Tuning a minibinder against the quinol monooxygenase YgiN

The target is YgiN from Bacteroidota, possibly a single domain of it: MVQVIVFYSVLPIFESPYTTLFSKVRENVLKEDGCIQYELFVSPFNPLRFCLVEKWVSQTALDAHLTTNHMADYFAQSRDFFTDKPIIEIKDIVNERYL

The starting design is an 80-residue minibinder: MLTSSEIKKVARDSYNLFIAAVKENFGPEMTSEKGARRLYKHAKAVADYVAELIDEGYSPEDIKEKVKAALPDFIELIRQ

The site joins three stretches of the target: the largely hydrophobic L11 to E15, a loop around F45 to L48, and a loop around D80 to T83. The binder's first helix meets L11, P12, F14 and the D80 loop, while its second meets P12, I13, E15 and the F45 loop.

All structures and binding effects here are predictions, and none is measured. Each trial alters the parent sequence, meaning the best design so far, and its changes carry forward only if they improve on it.

1. The change is A to I at position 11, where the binder's first helix rests against target F14. Predicted binding places the variant below the parent sequence. No reliable pose emerges, but a branched side chain may be too bulky for such a close approach.

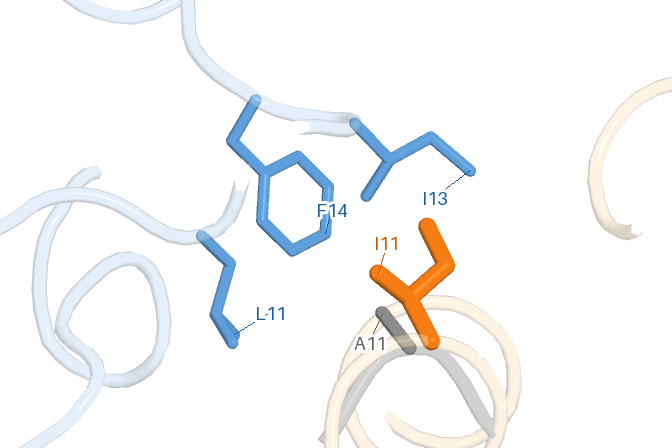
A to I at position 11, overlaid on the parent's pose, with the old side chain gray, the new one orange and target L11, I13 and F14 blue. Throughout, dashed lines are the polar contacts of just the one model drawn; some don't hold up in repeat predictions, and the text doesn't count them.

2. E to H at position 33 replaces a second-helix glutamate that just grazes target F45. The change is predicted to make binding weaker. The variant cannot be placed with confidence, and so faint an original contact does little to explain the loss.

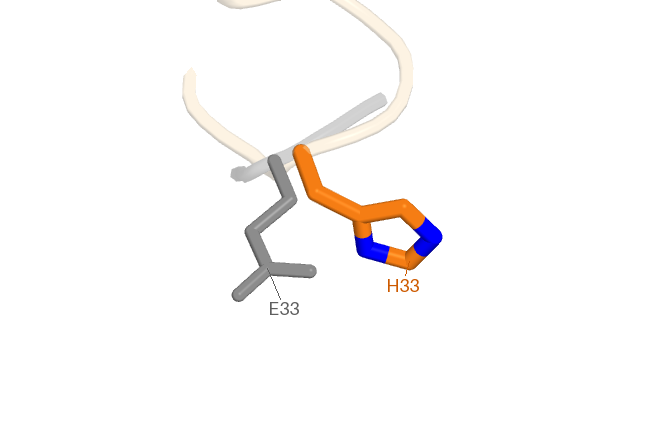
E to H at position 33, with no target residue near enough to draw.

3. Y to L at position 40 replaces a second-helix tyrosine that hydrogen-bonds to target E15 and lies against E15, P47 and L48. With leucine, the modelled association seems to deteriorate. The binding geometry is uncertain, though leucine plausibly lacks the reach and polar tip to span this patch.

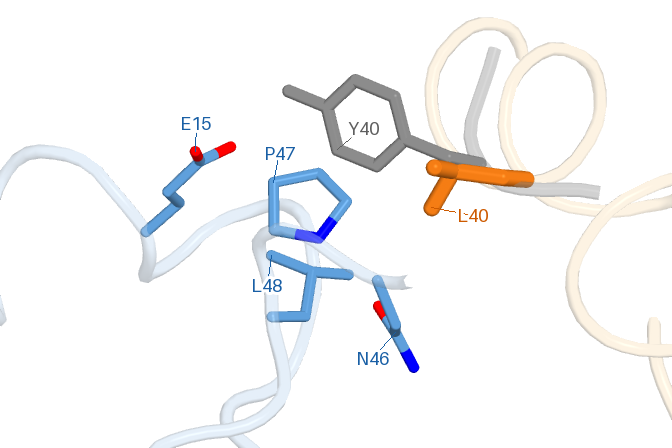
Y to L at position 40, beside target E15, N46, P47 and L48.

4. R to I at position 12 removes a first-helix arginine that hydrogen-bonds to the backbone of target F82 and T83. The variant is predicted to bind less avidly than the parent sequence. It has no dependable pose, perhaps because an isoleucine side chain cannot donate hydrogen bonds.

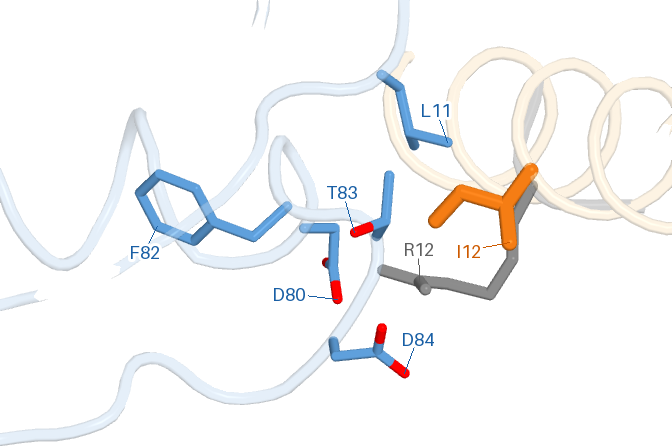
R to I at position 12, overlaid on the parent's pose near target L11, D80, F82, T83 and D84.

5. This trial pairs K to R at position 44 with I to V at position 54, both in the second helix. Binder K44 forms a salt bridge with target E15, and I54 brushes target I13. We'd expect weaker binding than the parent's. The new contacts are unresolved and neither change can be singled out, but keeping the positive charge does not protect this pair.

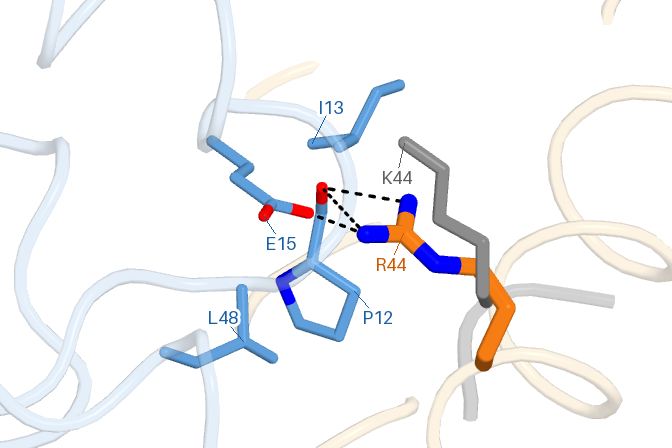
K to R at position 44, with target P12, I13, E15 and L48.

6. K to M at position 44 swaps the lysine paired with target E15 for an uncharged side chain. The prediction puts this variant above the parent sequence, and M44 carries forward. Methionine lightly touches target P12, P47 and L48. Binder Y40 gains contact with target N46 while losing L48 and its hydrogen bond to E15, and binder R37 loses its backbone bond to target F45. A flexible, nonpolar residue may suit the nearby prolines and leucine better than a charge does.

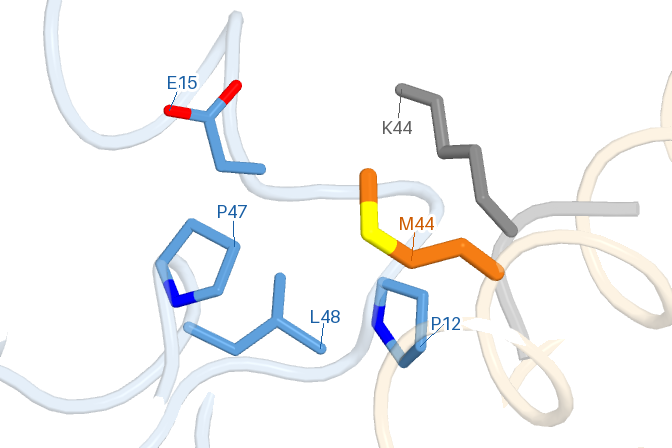
K to M at position 44, with target P12, E15, P47 and L48.

7. Y to F at position 40 comes with I to P at position 54. The tyrosine now lies against target F45, N46 and P47, while the isoleucine skims target I13. Together the changes make predicted binding far weaker. No clear pose results. Proline may disrupt the second helix, but the missing tyrosine hydroxyl could also matter.

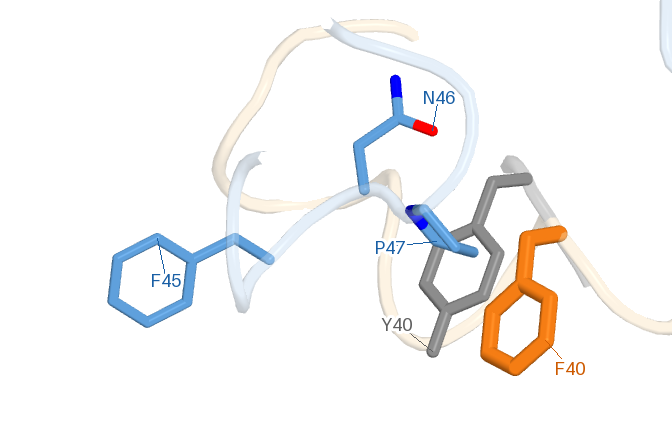
Y to F at position 40, beside target F45, N46 and P47.

8. S to D at position 4 alters a residue with no lasting target contact. With aspartate, the computed association seems to improve, so D4 joins the parent sequence. It also makes no steady contact, leaving the gain unexplained at the interface. One possibility is that a negative charge near the start of the first helix stabilizes it through the helix dipole.

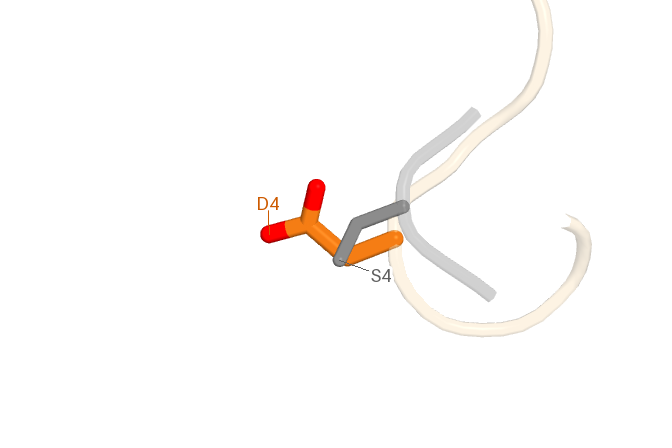
S to D at position 4, with no target residue within drawing range.

9. I to K at position 54 puts a charge where the binder grazes target I13. The variant is expected to bind less avidly than the parent sequence. Lysine keeps no steady target contact, which suggests that isoleucine contributes through its light touch or by supporting the binder's fold.

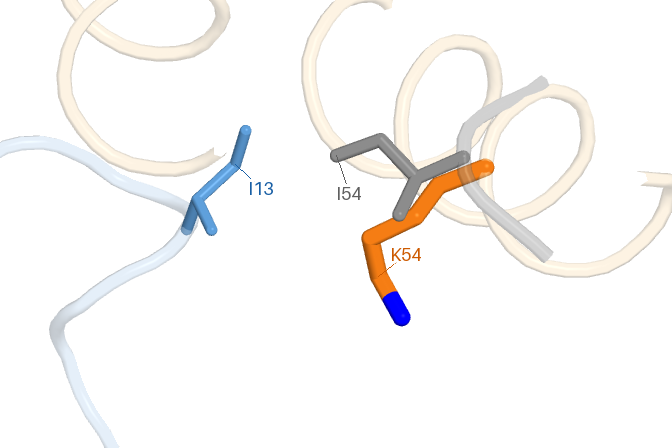
I to K at position 54, near target I13.

10. This trial combines R to Q at position 12 with A to P at position 47. The arginine touches target L11 and bonds to the backbone of D80, F82 and T83, while the second-helix alanine sits against target P12 and I13. We'd expect much weaker binding than the parent's. The model finds no trustworthy arrangement. Glutamine's shorter reach, a helix distorted by proline, or both could be responsible.

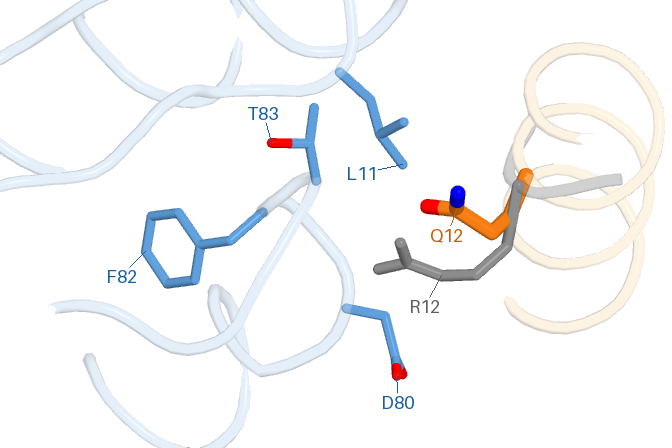
R to Q at position 12, overlaid on the parent's pose near target L11, D80, F82 and T83.

11. A to K at position 47 lengthens the side chain facing target P12 and I13. Predicted binding is about level with the parent sequence, which keeps its alanine. Lysine preserves both contacts. Binder A36 gains contact with target N46, M44 settles against target P12, and Y40 trades target N46 for L48. The position probably has room for lysine's hydrocarbon stem, with the charge pointing toward water.

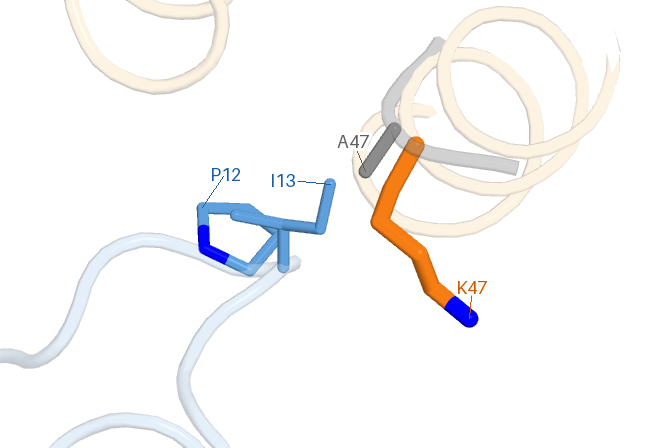
A to K at position 47, beside target P12 and I13.

12. K to L at position 8 replaces a first-helix lysine lying against target F14 and D80. The change makes computed binding much weaker. Leucine's placement is uncertain. Lysine likely suits this spot because it offers both a nonpolar stem for the aromatic ring and a positive tip near the aspartate.

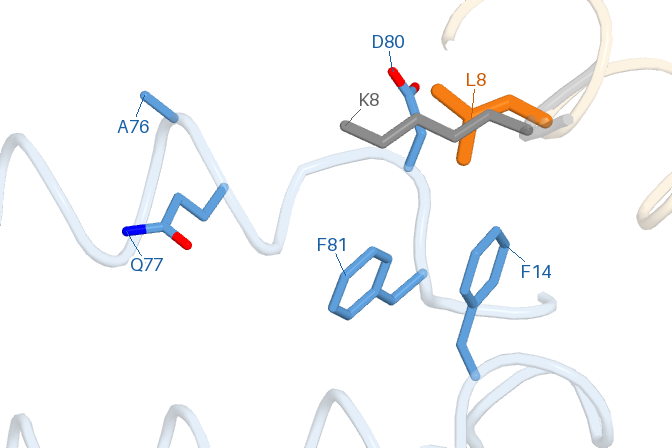
K to L at position 8, among target F14, A76, Q77, D80 and F81.

13. A to Q at position 43 extends a second-helix residue that only just reaches target P12. With glutamine, the modelled association seems to improve greatly, and Q43 is kept. It now presses against P12. Binder K8 gains a hydrogen bond to the backbone of target R79, A36 meets target N46, and R37 recovers its backbone bond to target F45. Meanwhile, binder R12 loses its bond to target D80, and Y40 leaves target N46. Filling the space beside P12 may seat both helices better.

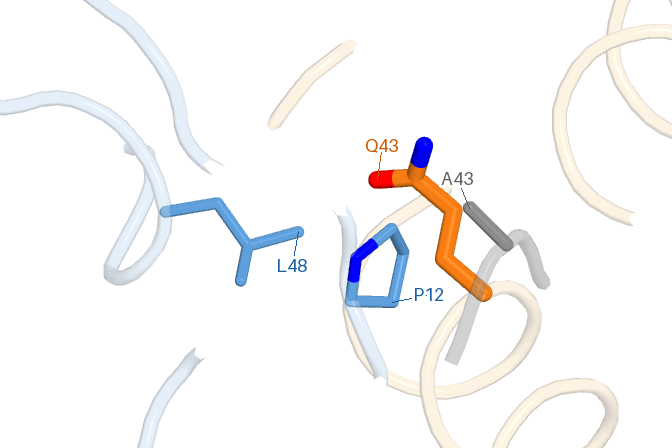
A to Q at position 43, with target P12 and L48.

14. A to G at position 20 trims a first-helix residue that has no regular contact with the target. The variant is predicted to bind about as well as the parent sequence, so alanine stays. Glycine makes no steady contact either, and its extra flexibility appears to be tolerated here.

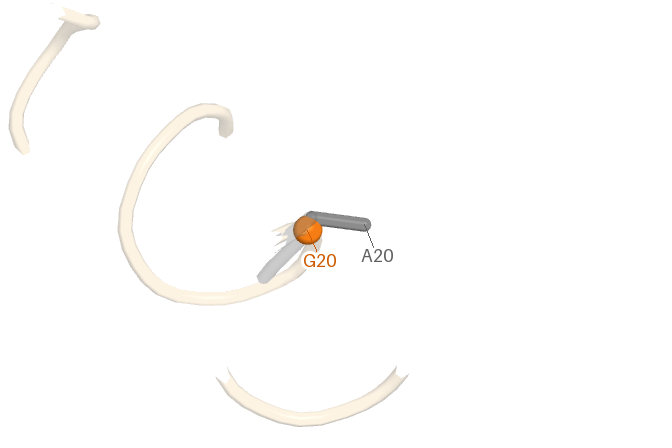
A to G at position 20, with no target residue close enough to show.

15. Y to F at position 40, this time alone, removes the hydroxyl from a ring resting on target P47 and L48. We'd expect far weaker binding than the parent's. Phenylalanine retains only P47, and binder Q43 loses its packing against target P12. The hydroxyl may help position the ring. It bonds to target E15 in the starting design, but that bond is absent from this parent's model, so the explanation is tentative.

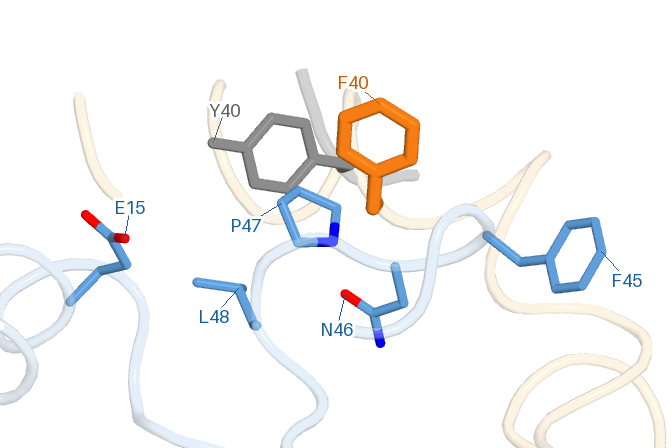
Y to F at position 40, with target E15, F45, N46, P47 and L48.

16. I to M at position 19, in the first helix, accompanies K to P at position 41, in the second. Neither original residue holds a steady target contact. The prediction places the pair above the parent sequence, and both carry forward. Neither new residue engages the target consistently, so direct contacts do not explain the gain. A subtle adjustment of the binder's shape is possible, but the credit cannot be divided.

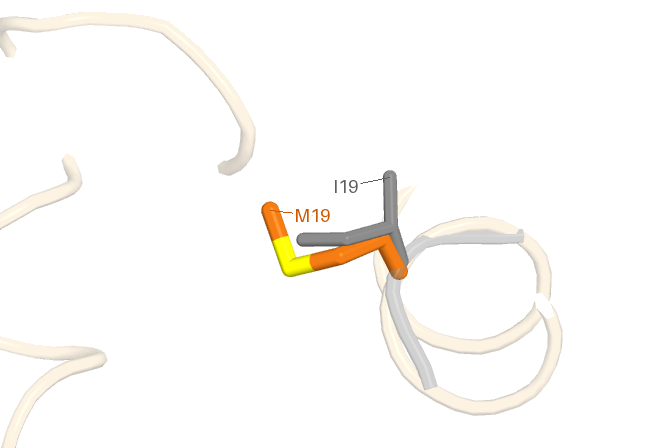
I to M at position 19, with no target residue near enough to draw.

17. R to W at position 12 puts a large ring in place of the arginine bonded to the backbone of target F82 and T83. The change is predicted to make binding weaker. Tryptophan lies against target L11, F82 and T83 and bonds to the backbone of D80. Binder K8, however, loses its contact with D80 and a hydrogen bond to the backbone of target Q77. The added packing apparently cannot repay the lost interactions.

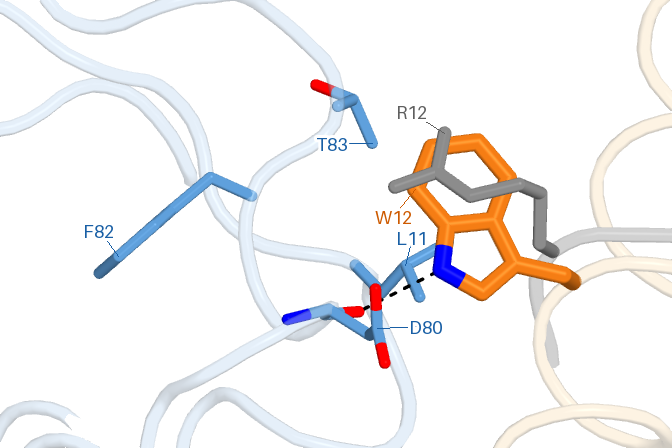
R to W at position 12, beside target L11, D80, F82 and T83.

18. S to E at position 5 and K to E at position 23 alter first-helix residues without stable target contacts. With both, the computed association seems to hold, and the parent sequence is unchanged. Binder E5 forms a salt bridge with target R79 but also sits near the negative D80. Binder E23 makes no steady contact, and R12 gains one with target L11. Attraction and repulsion may roughly cancel at E5, though its effect is not isolated.

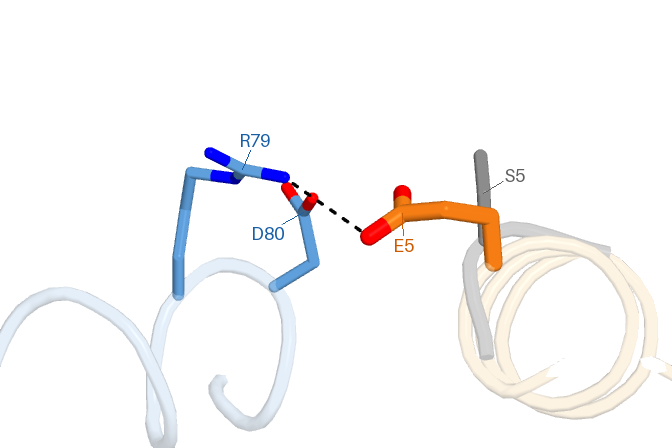
S to E at position 5, near target R79 and D80.

19. Y to F at position 15 is paired with A to Q at position 36. The first-helix tyrosine lies against target L11, P12 and T83, and the second-helix alanine against target N46. The variant is expected to bind far less avidly than the parent sequence. Both new residues keep the same partners, so the contacts leave this unexplained. Either the lost hydroxyl or the added bulk could be at fault.

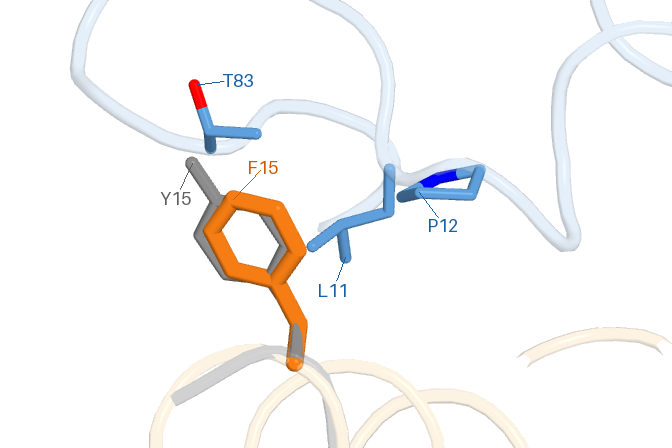
Y to F at position 15, with target L11, P12 and T83.

The best design overall comes from trial 16 and is predicted to bind far better than the start, with a confidently modelled interface. It carries S to D at position 4, I to M at 19, K to P at 41, A to Q at 43 and K to M at 44.

Its sequence is: MLTDSEIKKVARDSYNLFMAAVKENFGPEMTSEKGARRLYPHQMAVADYVAELIDEGYSPEDIKEKVKAALPDFIELIRQ

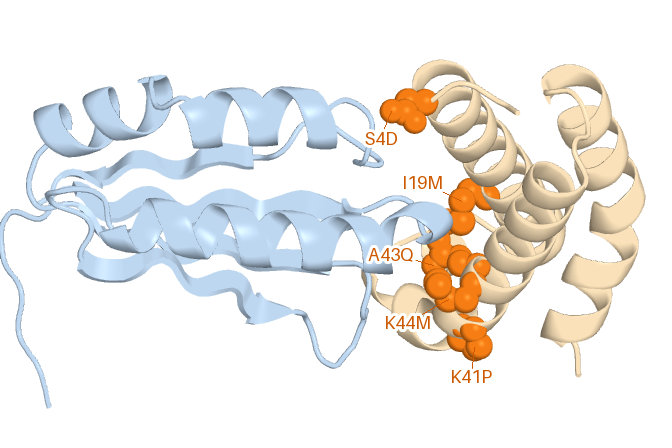
The final complex, with the target pale blue, the binder pale orange and side chains that differ from the start as orange spheres.

On the binder's first helix, the predictions favor long, positive hydrogen-bond donors at positions 8 and 12. In the final model, K8 lies against target F14, D80 and F81 and bonds to the backbone of Q77 and R79, while R12 bonds to the backbone of target F82 and T83. Binder I7 and a small A11 cover target F14, and binder Y15 spans target L11, P12 and T83.

On the second helix, they favor tyrosine at 40, which in the final model bonds to target E15 and rests on P47 and L48. Uncharged side chains with some reach, Q43 and M44, suit target P12, and position 47 accepts alanine or lysine. Binder A36 and the backbone of R37 hold the target's F45 loop. Away from direct contact, D4 and the M19 and P41 pair are also favored.

The predictions argue against hydrophobic replacements at binder positions 8 and 12, extra bulk at 11, losing the tyrosine at 40, histidine at 33 and lysine at 54. Proline needs judging site by site: it appears in strongly disfavored pairs at 47 and 54, yet in a favored pair at 41.